The target was a putative thioesterase domain-containing protein.

Target sequence: MEKKVEAYLYAHIPITQAMGIKVELATPQKVILFAPLANNINHKKTVFGGSLHAVATLACWSLLYIHLHNEPFQIVITKSEVSYDAPVSEDFRAECEFPKKEEWDRFIKILKIRGKGRIRLFAKIYQKGKLCVDYHATFAVI

Starting binder sequence: MPKTLDEMLERFGEGKTAIEAGFEFDDYYWDNMTPKQQDEAQDLILEAAEKGLTARELLEILHEEFFLSGFRIRER

Computed backbone of the complex, before any changes:
Amino acid sequence: MEKKVEAYLYAHIPITQAMGIKVELATPQKVILFAPLANNINHKKTVFGGSLHAVATLACWSLLYIHLHNEPFQIVITKSEVSYDAPVSEDFRAECEFPKKEEWDRFIKILKIRGKGRIRLFAKIYQKGKLCVDYHATFAVI
Amino acid sequence: MPKTLDEMLERFGEGKTAIEAGFEFDDYYWDNMTPKQQDEAQDLILEAAEKGLTARELLEILHEEFFLSGFRIRER
């Protein structure tokens, strides 16, 4: 699954290859995207905030892709919010976990009724056990 | 921004099923709602559809919940 998602990202979102993104884990319950500092470094020798946001977005997007790729749905982000709570100064990972079952079941029910739906997803980036980036977004599935 | 029941009926309710009216309300107000309000609105819409409520009956419930109670939608 990891190599399948990674190949899809590189083919359809080419900037992901330039960012050096690797799919470290891709399961129905959790996605972990790795990215190197070197490709995403800023003038202060930390990770560029735009890359942190992008990798967090893609972790959430990839979780939806794993669940929905067998259907003709399109997955688009409609709103995101990110908190940069501490600098990231190393190779980094964005983690997105499957949402609460109740939230997912509601989303699927609405998707069946309307042919489209919205779901909130969250991603986090840690460094040495400290939460550095706290991300959430609404995705539309059409 | 439709805040009274009459404004909501005009904007969301004319000639529509409860499902149609409810999801037009949800689409319109989504970005003005907290995650808890978003969940509650969708639960109310799904419940109304299951119970066979009219668009008016659902909009009365949404108006009461989101504009007359302490669980109010923030202004745009």

All structures and effects on binding below came from a model's predictions of the interface, and none was measured.

## Design 1

Changing the starting binder from F to L at position 23, D to F at position 43 and L to R at position 46 made predicted binding much weaker. Binder F23 had rested against target I110 and R114, D43 had paired with target R106, and L46 had lain against target K109 and I110. The variant could not be placed reliably, possibly because it brought more positive character to a basic surface. The starting binder remained the template, meaning the best design so far and the basis for the next.

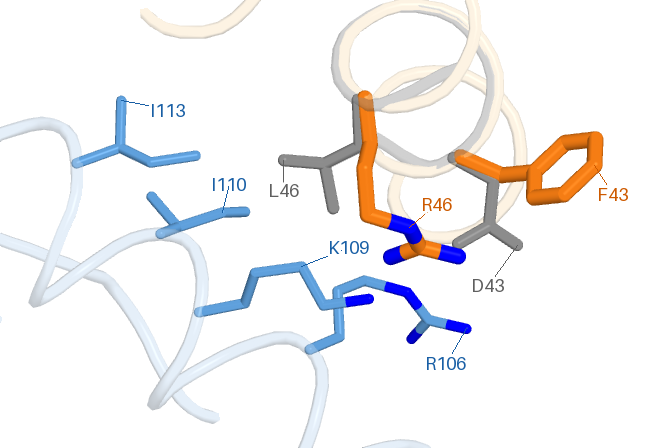
L to R at position 46 and D to F at position 43 are overlaid on the earlier pose, with old side chains gray, new ones orange and target R106, K109, I110 and I113 blue. These views use one predicted model apiece and draw its polar contacts as dashes; the text counts only contacts that most of the models share.

## Design 2

Together, I to V at position 19, Y to F at position 29 and A to H at position 49 were predicted to boost binding. Binder H49 reached target I113, which alanine had not, while V19 touched it more lightly than isoleucine had. Position 29 made no lasting contact either way. The histidine contact may have helped, but it was not tested alone. This became the template.

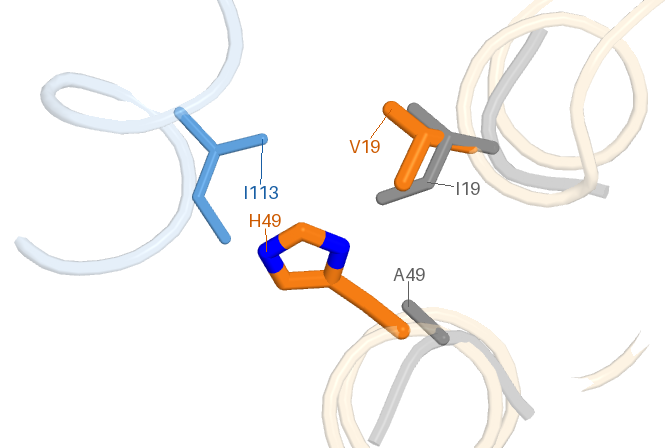
I to V at position 19 and A to H at position 49 appear with target I113.

## Design 3

Predicted binding was weaker with P to Y at position 35, D to Y at position 43 and H to I at position 49. Binder Y35 stayed against target R120 and added a hydrogen bond to target H136. However, Y43 gave up the salt bridge to target R106, I49 lost target I113, and W30 lost target T138. The losses apparently outweighed the gain.

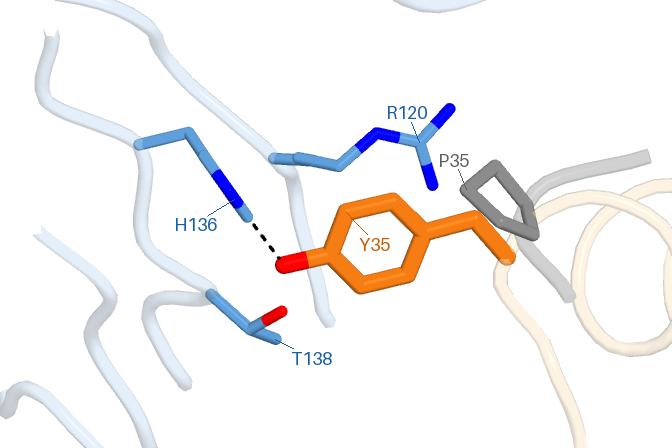
P to Y at position 35 is shown with target R120, H136 and T138.

## Design 4

With F to Y at position 23, W to Q at position 30 and D to Y at position 39, the design was far less likely to bind, by the model. In the template, W30 lay against target R118 and T138, and D39 formed salt bridges with target R106 and R120. No dependable pose emerged, so losing that ring and that charge is only a plausible explanation.

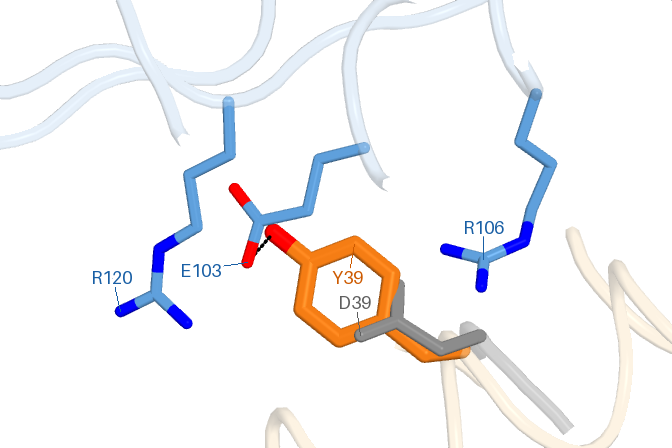
D to Y at position 39 appears with target E103, R106 and R120.

## Design 5

Combining F to D at position 23, D to Y at position 31 and H to L at position 49 was predicted to diminish binding sharply. Binder D31 had only grazed target K79, whereas F23 and H49 had covered target I110 and I113, respectively. The new pose was uncertain, but aspartate would be a poor replacement for a ring lying against isoleucine.

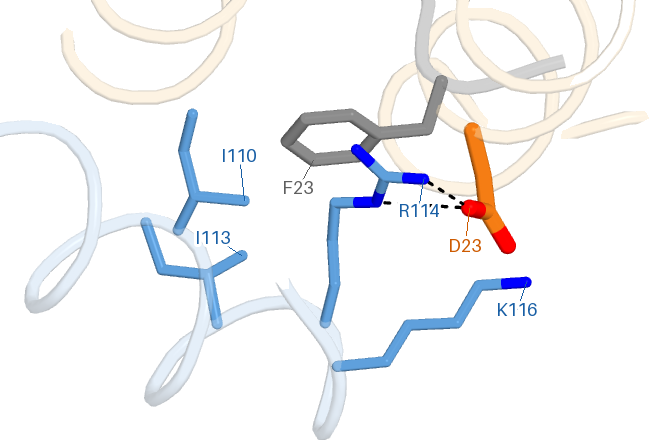
F to D at position 23 is shown with target I110, I113, R114 and K116.

## Design 6

Much weaker predicted binding followed F to Y at position 23, D to Q at position 39 and Q to D at position 42. Glutamine lacks the charge behind binder D39's salt bridges, and aspartate is shorter than Q42, which had lain along target R106 and I110. The model found no convincing arrangement to show which mattered.

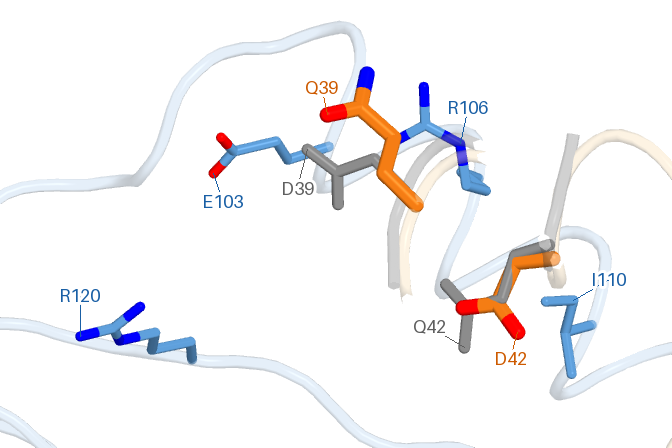
D to Q at position 39 and Q to D at position 42 appear with target E103, R106, I110 and R120.

## Design 7

On its own, L to W at position 46 was predicted to diminish binding greatly. Leucine had nestled against target K109 and I110. Tryptophan kept the lysine contact but traded target I110 for I113, which binder F23 now also touched. The bulky ring probably could not fit where leucine had.

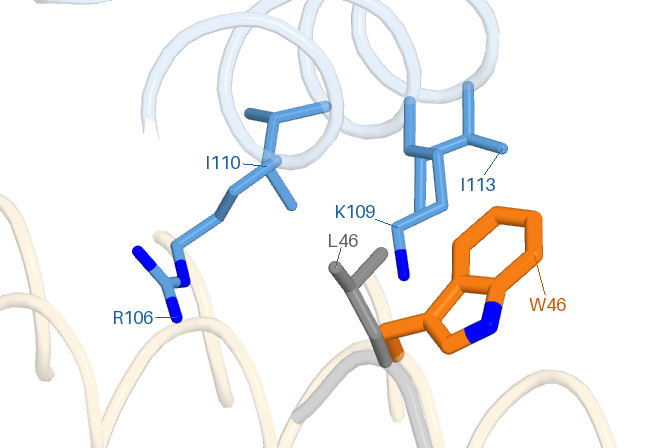
L to W at position 46 is shown with target R106, K109, I110 and I113.

## Design 8

Changing F to N at position 71 made predicted binding stronger. This binder loop position had no consistent target contact before or after, so the contacts did not explain the gain. The template now carried N71 along with V19, F29 and H49.

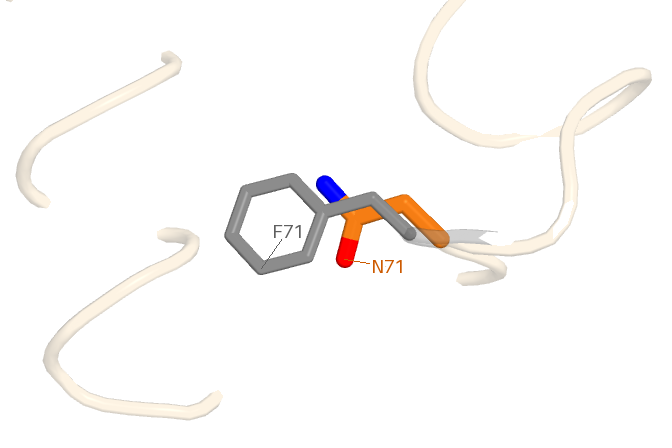
F to N at position 71 is shown, with no target residue near enough to draw.

## Design 9

The model rated binding far less likely after D to G at position 26, Q to I at position 42 and H to F at position 49. Binder D26 had formed a salt bridge with target R118, while Q42 and H49 had met the target's helix. Glycine can destabilize a helix, but with no reliable pose the cause stayed unclear.

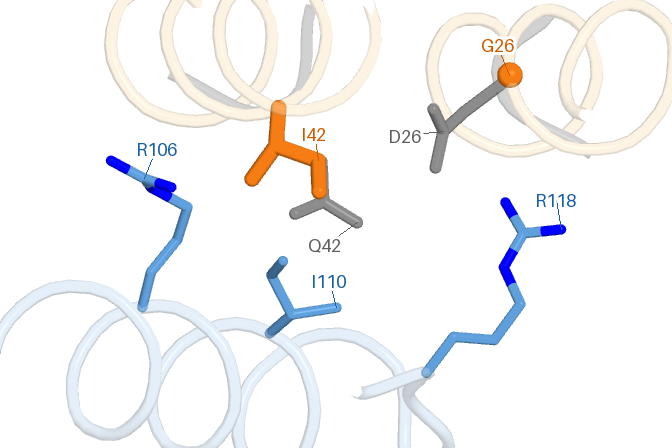
Q to I at position 42 and D to G at position 26 appear with target R106, I110 and R118.

## Design 10

Changing D to V at position 26, D to N at position 27 and P to Q at position 35 left predicted binding much weaker. Binder D27's salt bridges to target R114 and R118 gave way to a hydrogen bond with the latter, which V26 only brushed. Binder Q35 gained a hydrogen bond to target R120, and D31 a salt bridge to target K79, but these apparently could not offset removing both acids.

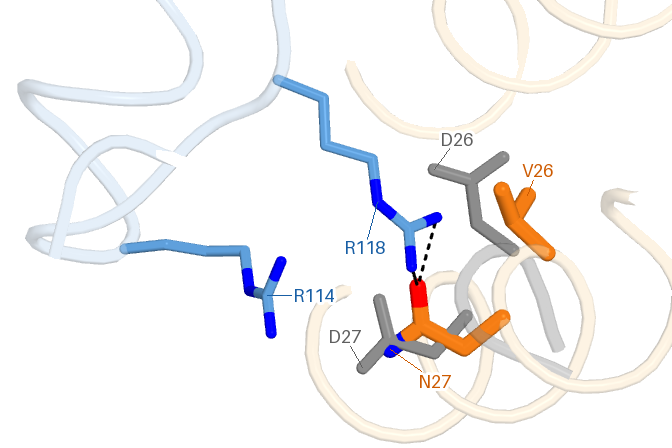
D to N at position 27 and D to V at position 26 appear with target R114 and R118.

## Design 11

Pairing D to W at position 26 with D to E at position 27 was predicted to diminish binding severely. Binder W26 leaned on target R118, and E27 kept a salt bridge only to target R114. Target R118 was thus left without an acidic partner, suggesting that length mattered as well as charge at binder position 27.

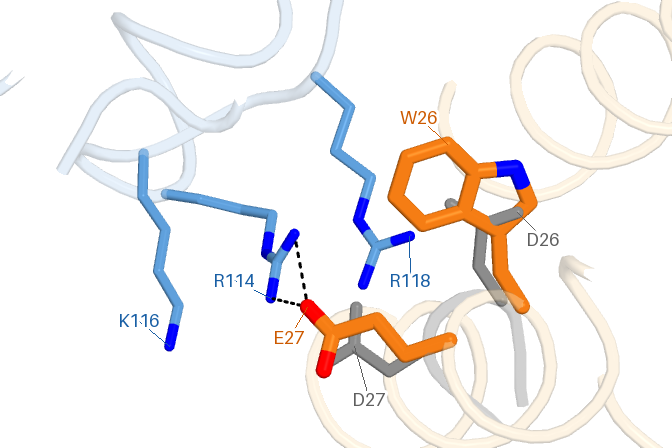
D to E at position 27 and D to W at position 26 appear with target R114, K116 and R118.

## Design 12

Predicted binding fell steeply with F to R at position 23, W to V at position 30 and D to E at position 31. The model could not settle on a complex. Arginine would put a positive charge near target R114, and valine could cover less of target R118 than tryptophan had, so either may have contributed.

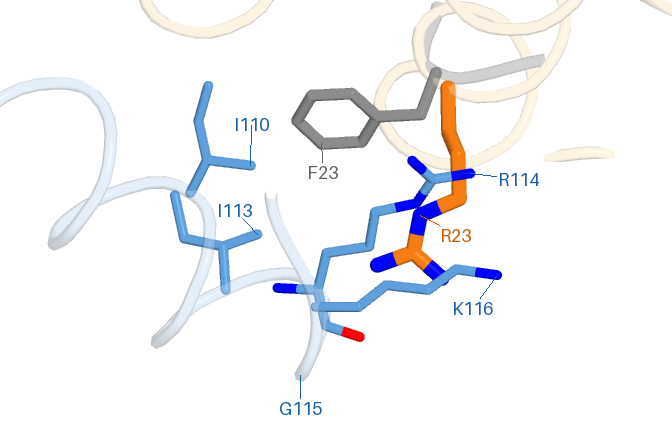
F to R at position 23 is overlaid on the earlier pose, with target I110, I113, R114, G115 and K116.

## Design 13

A design with F to Q at position 23 and D to Y at position 27 was much less likely to bind, by the model. Both original residues had engaged target R114, one through its ring and the other through its charge. Removing both could explain why no trustworthy pose was found.

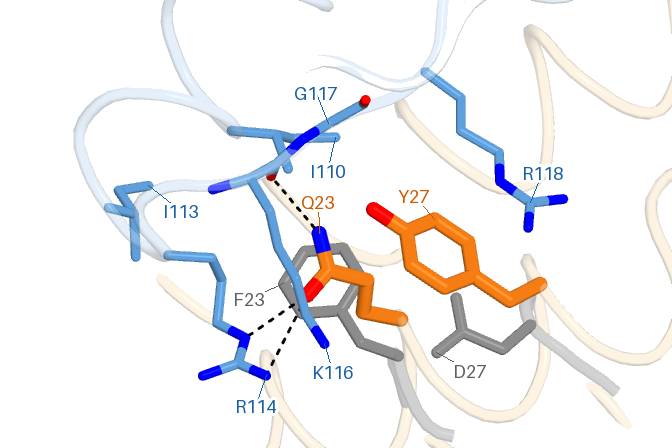
F to Q at position 23 and D to Y at position 27 appear with target I110, I113, R114, K116, G117 and R118.

## Design 14

Changing F to R at position 23 and D to S at position 39 made predicted binding far weaker. The binder lost its ring against target I110 and its acid for target R106 and R120. Its placement was uncertain, though the shift toward positive charge probably suited this surface poorly.

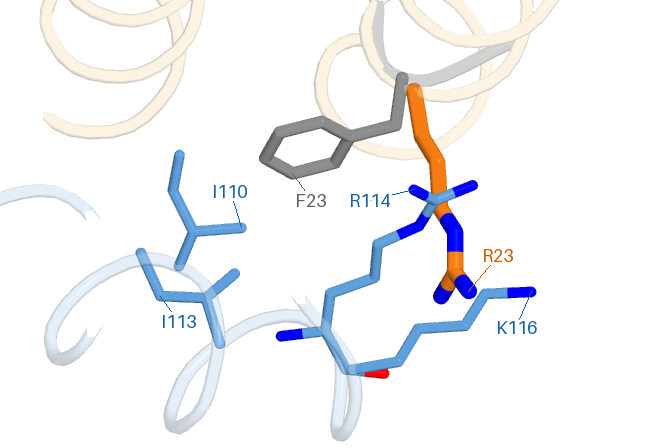
F to R at position 23 is overlaid on the earlier pose, with target I110, I113, R114 and K116.

## Design 15

The single change of Q to Y at position 38 was predicted to diminish binding greatly. Glutamine had hydrogen bonded to target R120, whereas tyrosine merely skimmed target R118. Binder D39 also lost its salt bridge to target R120, so the glutamine may have held that arginine in position.

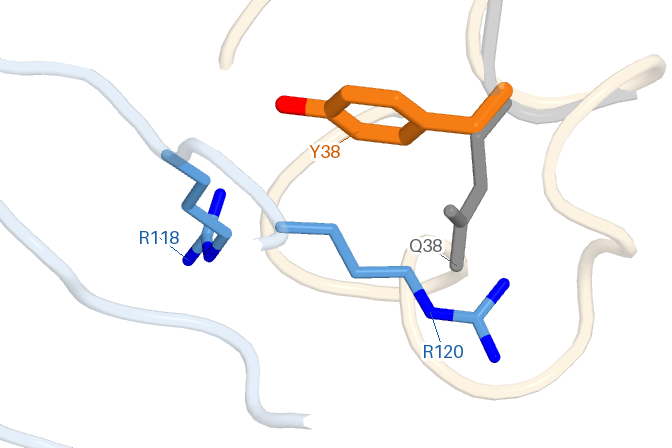
Q to Y at position 38 is shown with target R118 and R120.

## Design 16

With L to F at position 46, predicted binding was much weaker. Leucine had fitted against target K109 and I110, but phenylalanine gave no credible pose. Taken with the tryptophan result, this suggested that the site needed a particular size and shape as well as hydrophobicity.

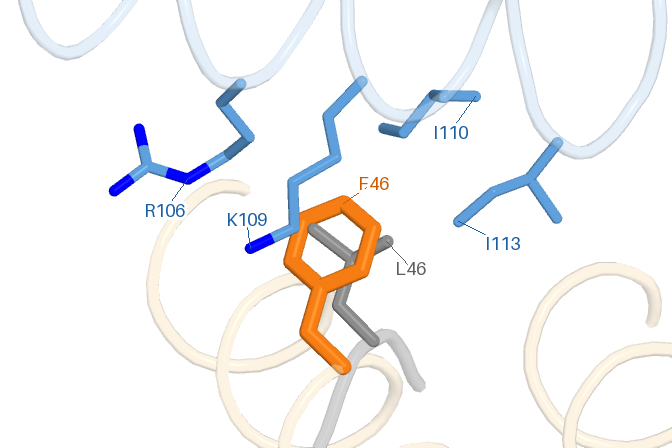
L to F at position 46 appears with target R106, K109, I110 and I113.

## Design 17

Binding became far less likely, by the model, after W to D at position 30 and D to Q at position 39. Binder D30 formed a salt bridge with target R118 in place of the ring's broad contact. Binder Q39 hydrogen bonded to target E103, relieving a close approach of like charges, but lost the salt bridges to target R106 and R120. Binder Q38's hydrogen bond went too, and the new contacts apparently did not compensate.

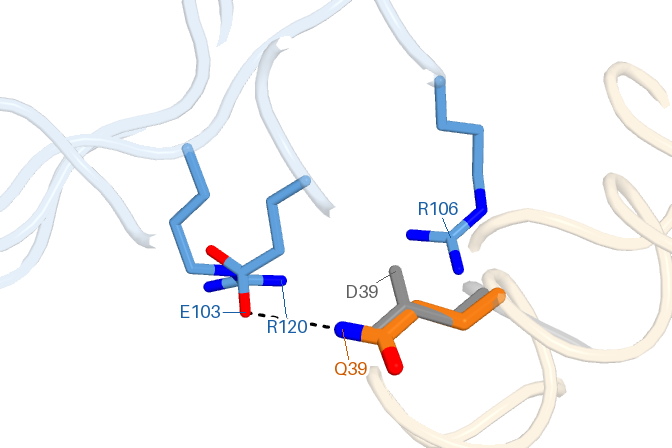
D to Q at position 39 is shown with target E103, R106 and R120.

## Design 18

Changing Q to R at position 42 was predicted to diminish binding sharply. Arginine still lay against target R106 and I110, but put two positive charges side by side. That repulsion may have disturbed the wider interface, since binder D26 lost its salt bridge to target R118 and Q38 its hydrogen bond to target R120.

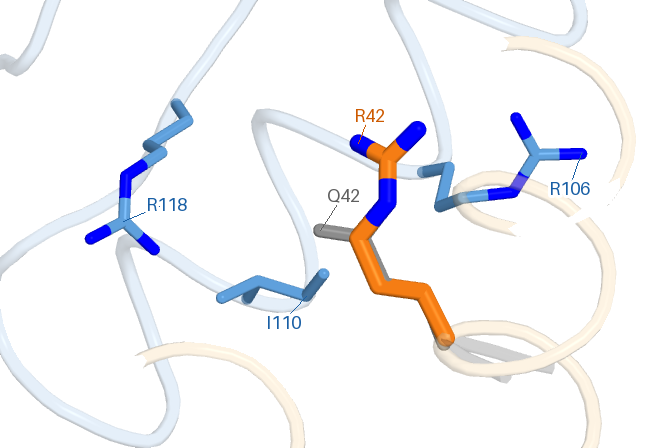
Q to R at position 42 appears with target R106, I110 and R118.

## Design 19

Together, D to L at position 26 and L to M at position 53 made predicted binding stronger. Binder L26 only grazed target R118, giving up a salt bridge, and W30 lost target T138. Loop position 53 had no lasting contact either way. The contacts did not explain the gain, though binder D27 still paired with target R118, perhaps making the neighboring acid dispensable. Both changes were kept.

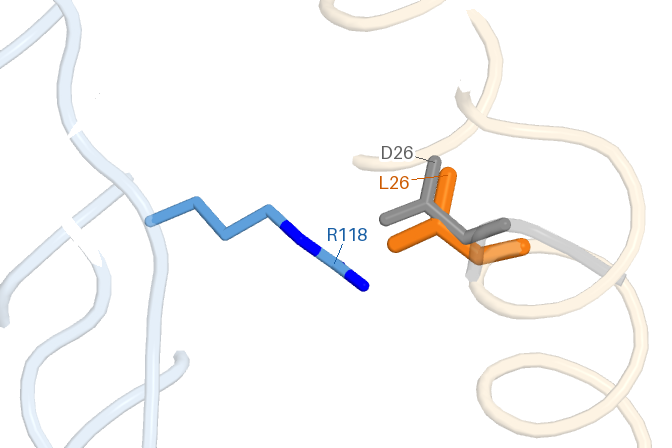
D to L at position 26 is shown with target R118.

## What the predictions favored

Design 19 was the best overall, with a confidently modelled interface and much stronger predicted binding than the start. It carried V19, L26, F29, H49, M53 and N71.

Final binder sequence: MPKTLDEMLERFGEGKTAVEAGFEFLDYFWDNMTPKQQDEAQDLILEAHEKGMTARELLEILHEEFFLSGNRIRER

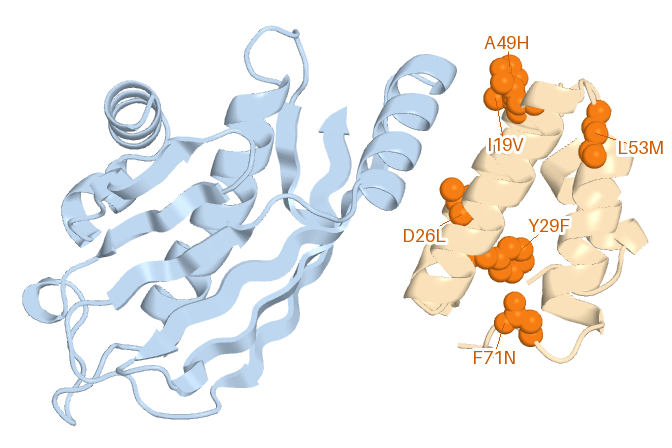
The final complex is shown with the target pale blue, the binder pale orange and side chains that differ from the start as orange spheres.

The predictions favored a binder whose second and third helices met the target's arginines with acids and covered its isoleucines. Binder D27 paired with target R114 and R118, D39 with target R106 and R120, and D43 with target R106. Neutral glutamines suited binder positions 38 and 42. Binder F23 and L46 covered target I110, V19 and H49 met target I113, and W30 and P35 rested against target R118 and R120, respectively.

The clearest things to avoid, each tested alone, were aromatic rings at binder position 46, tyrosine at 38 and arginine at 42. Every design replacing binder F23, D27, W30 or D39 also had much weaker predicted binding, although those changes always came with others. The predictions did not require an acid at binder position 26, where leucine was accepted with D27 still in place.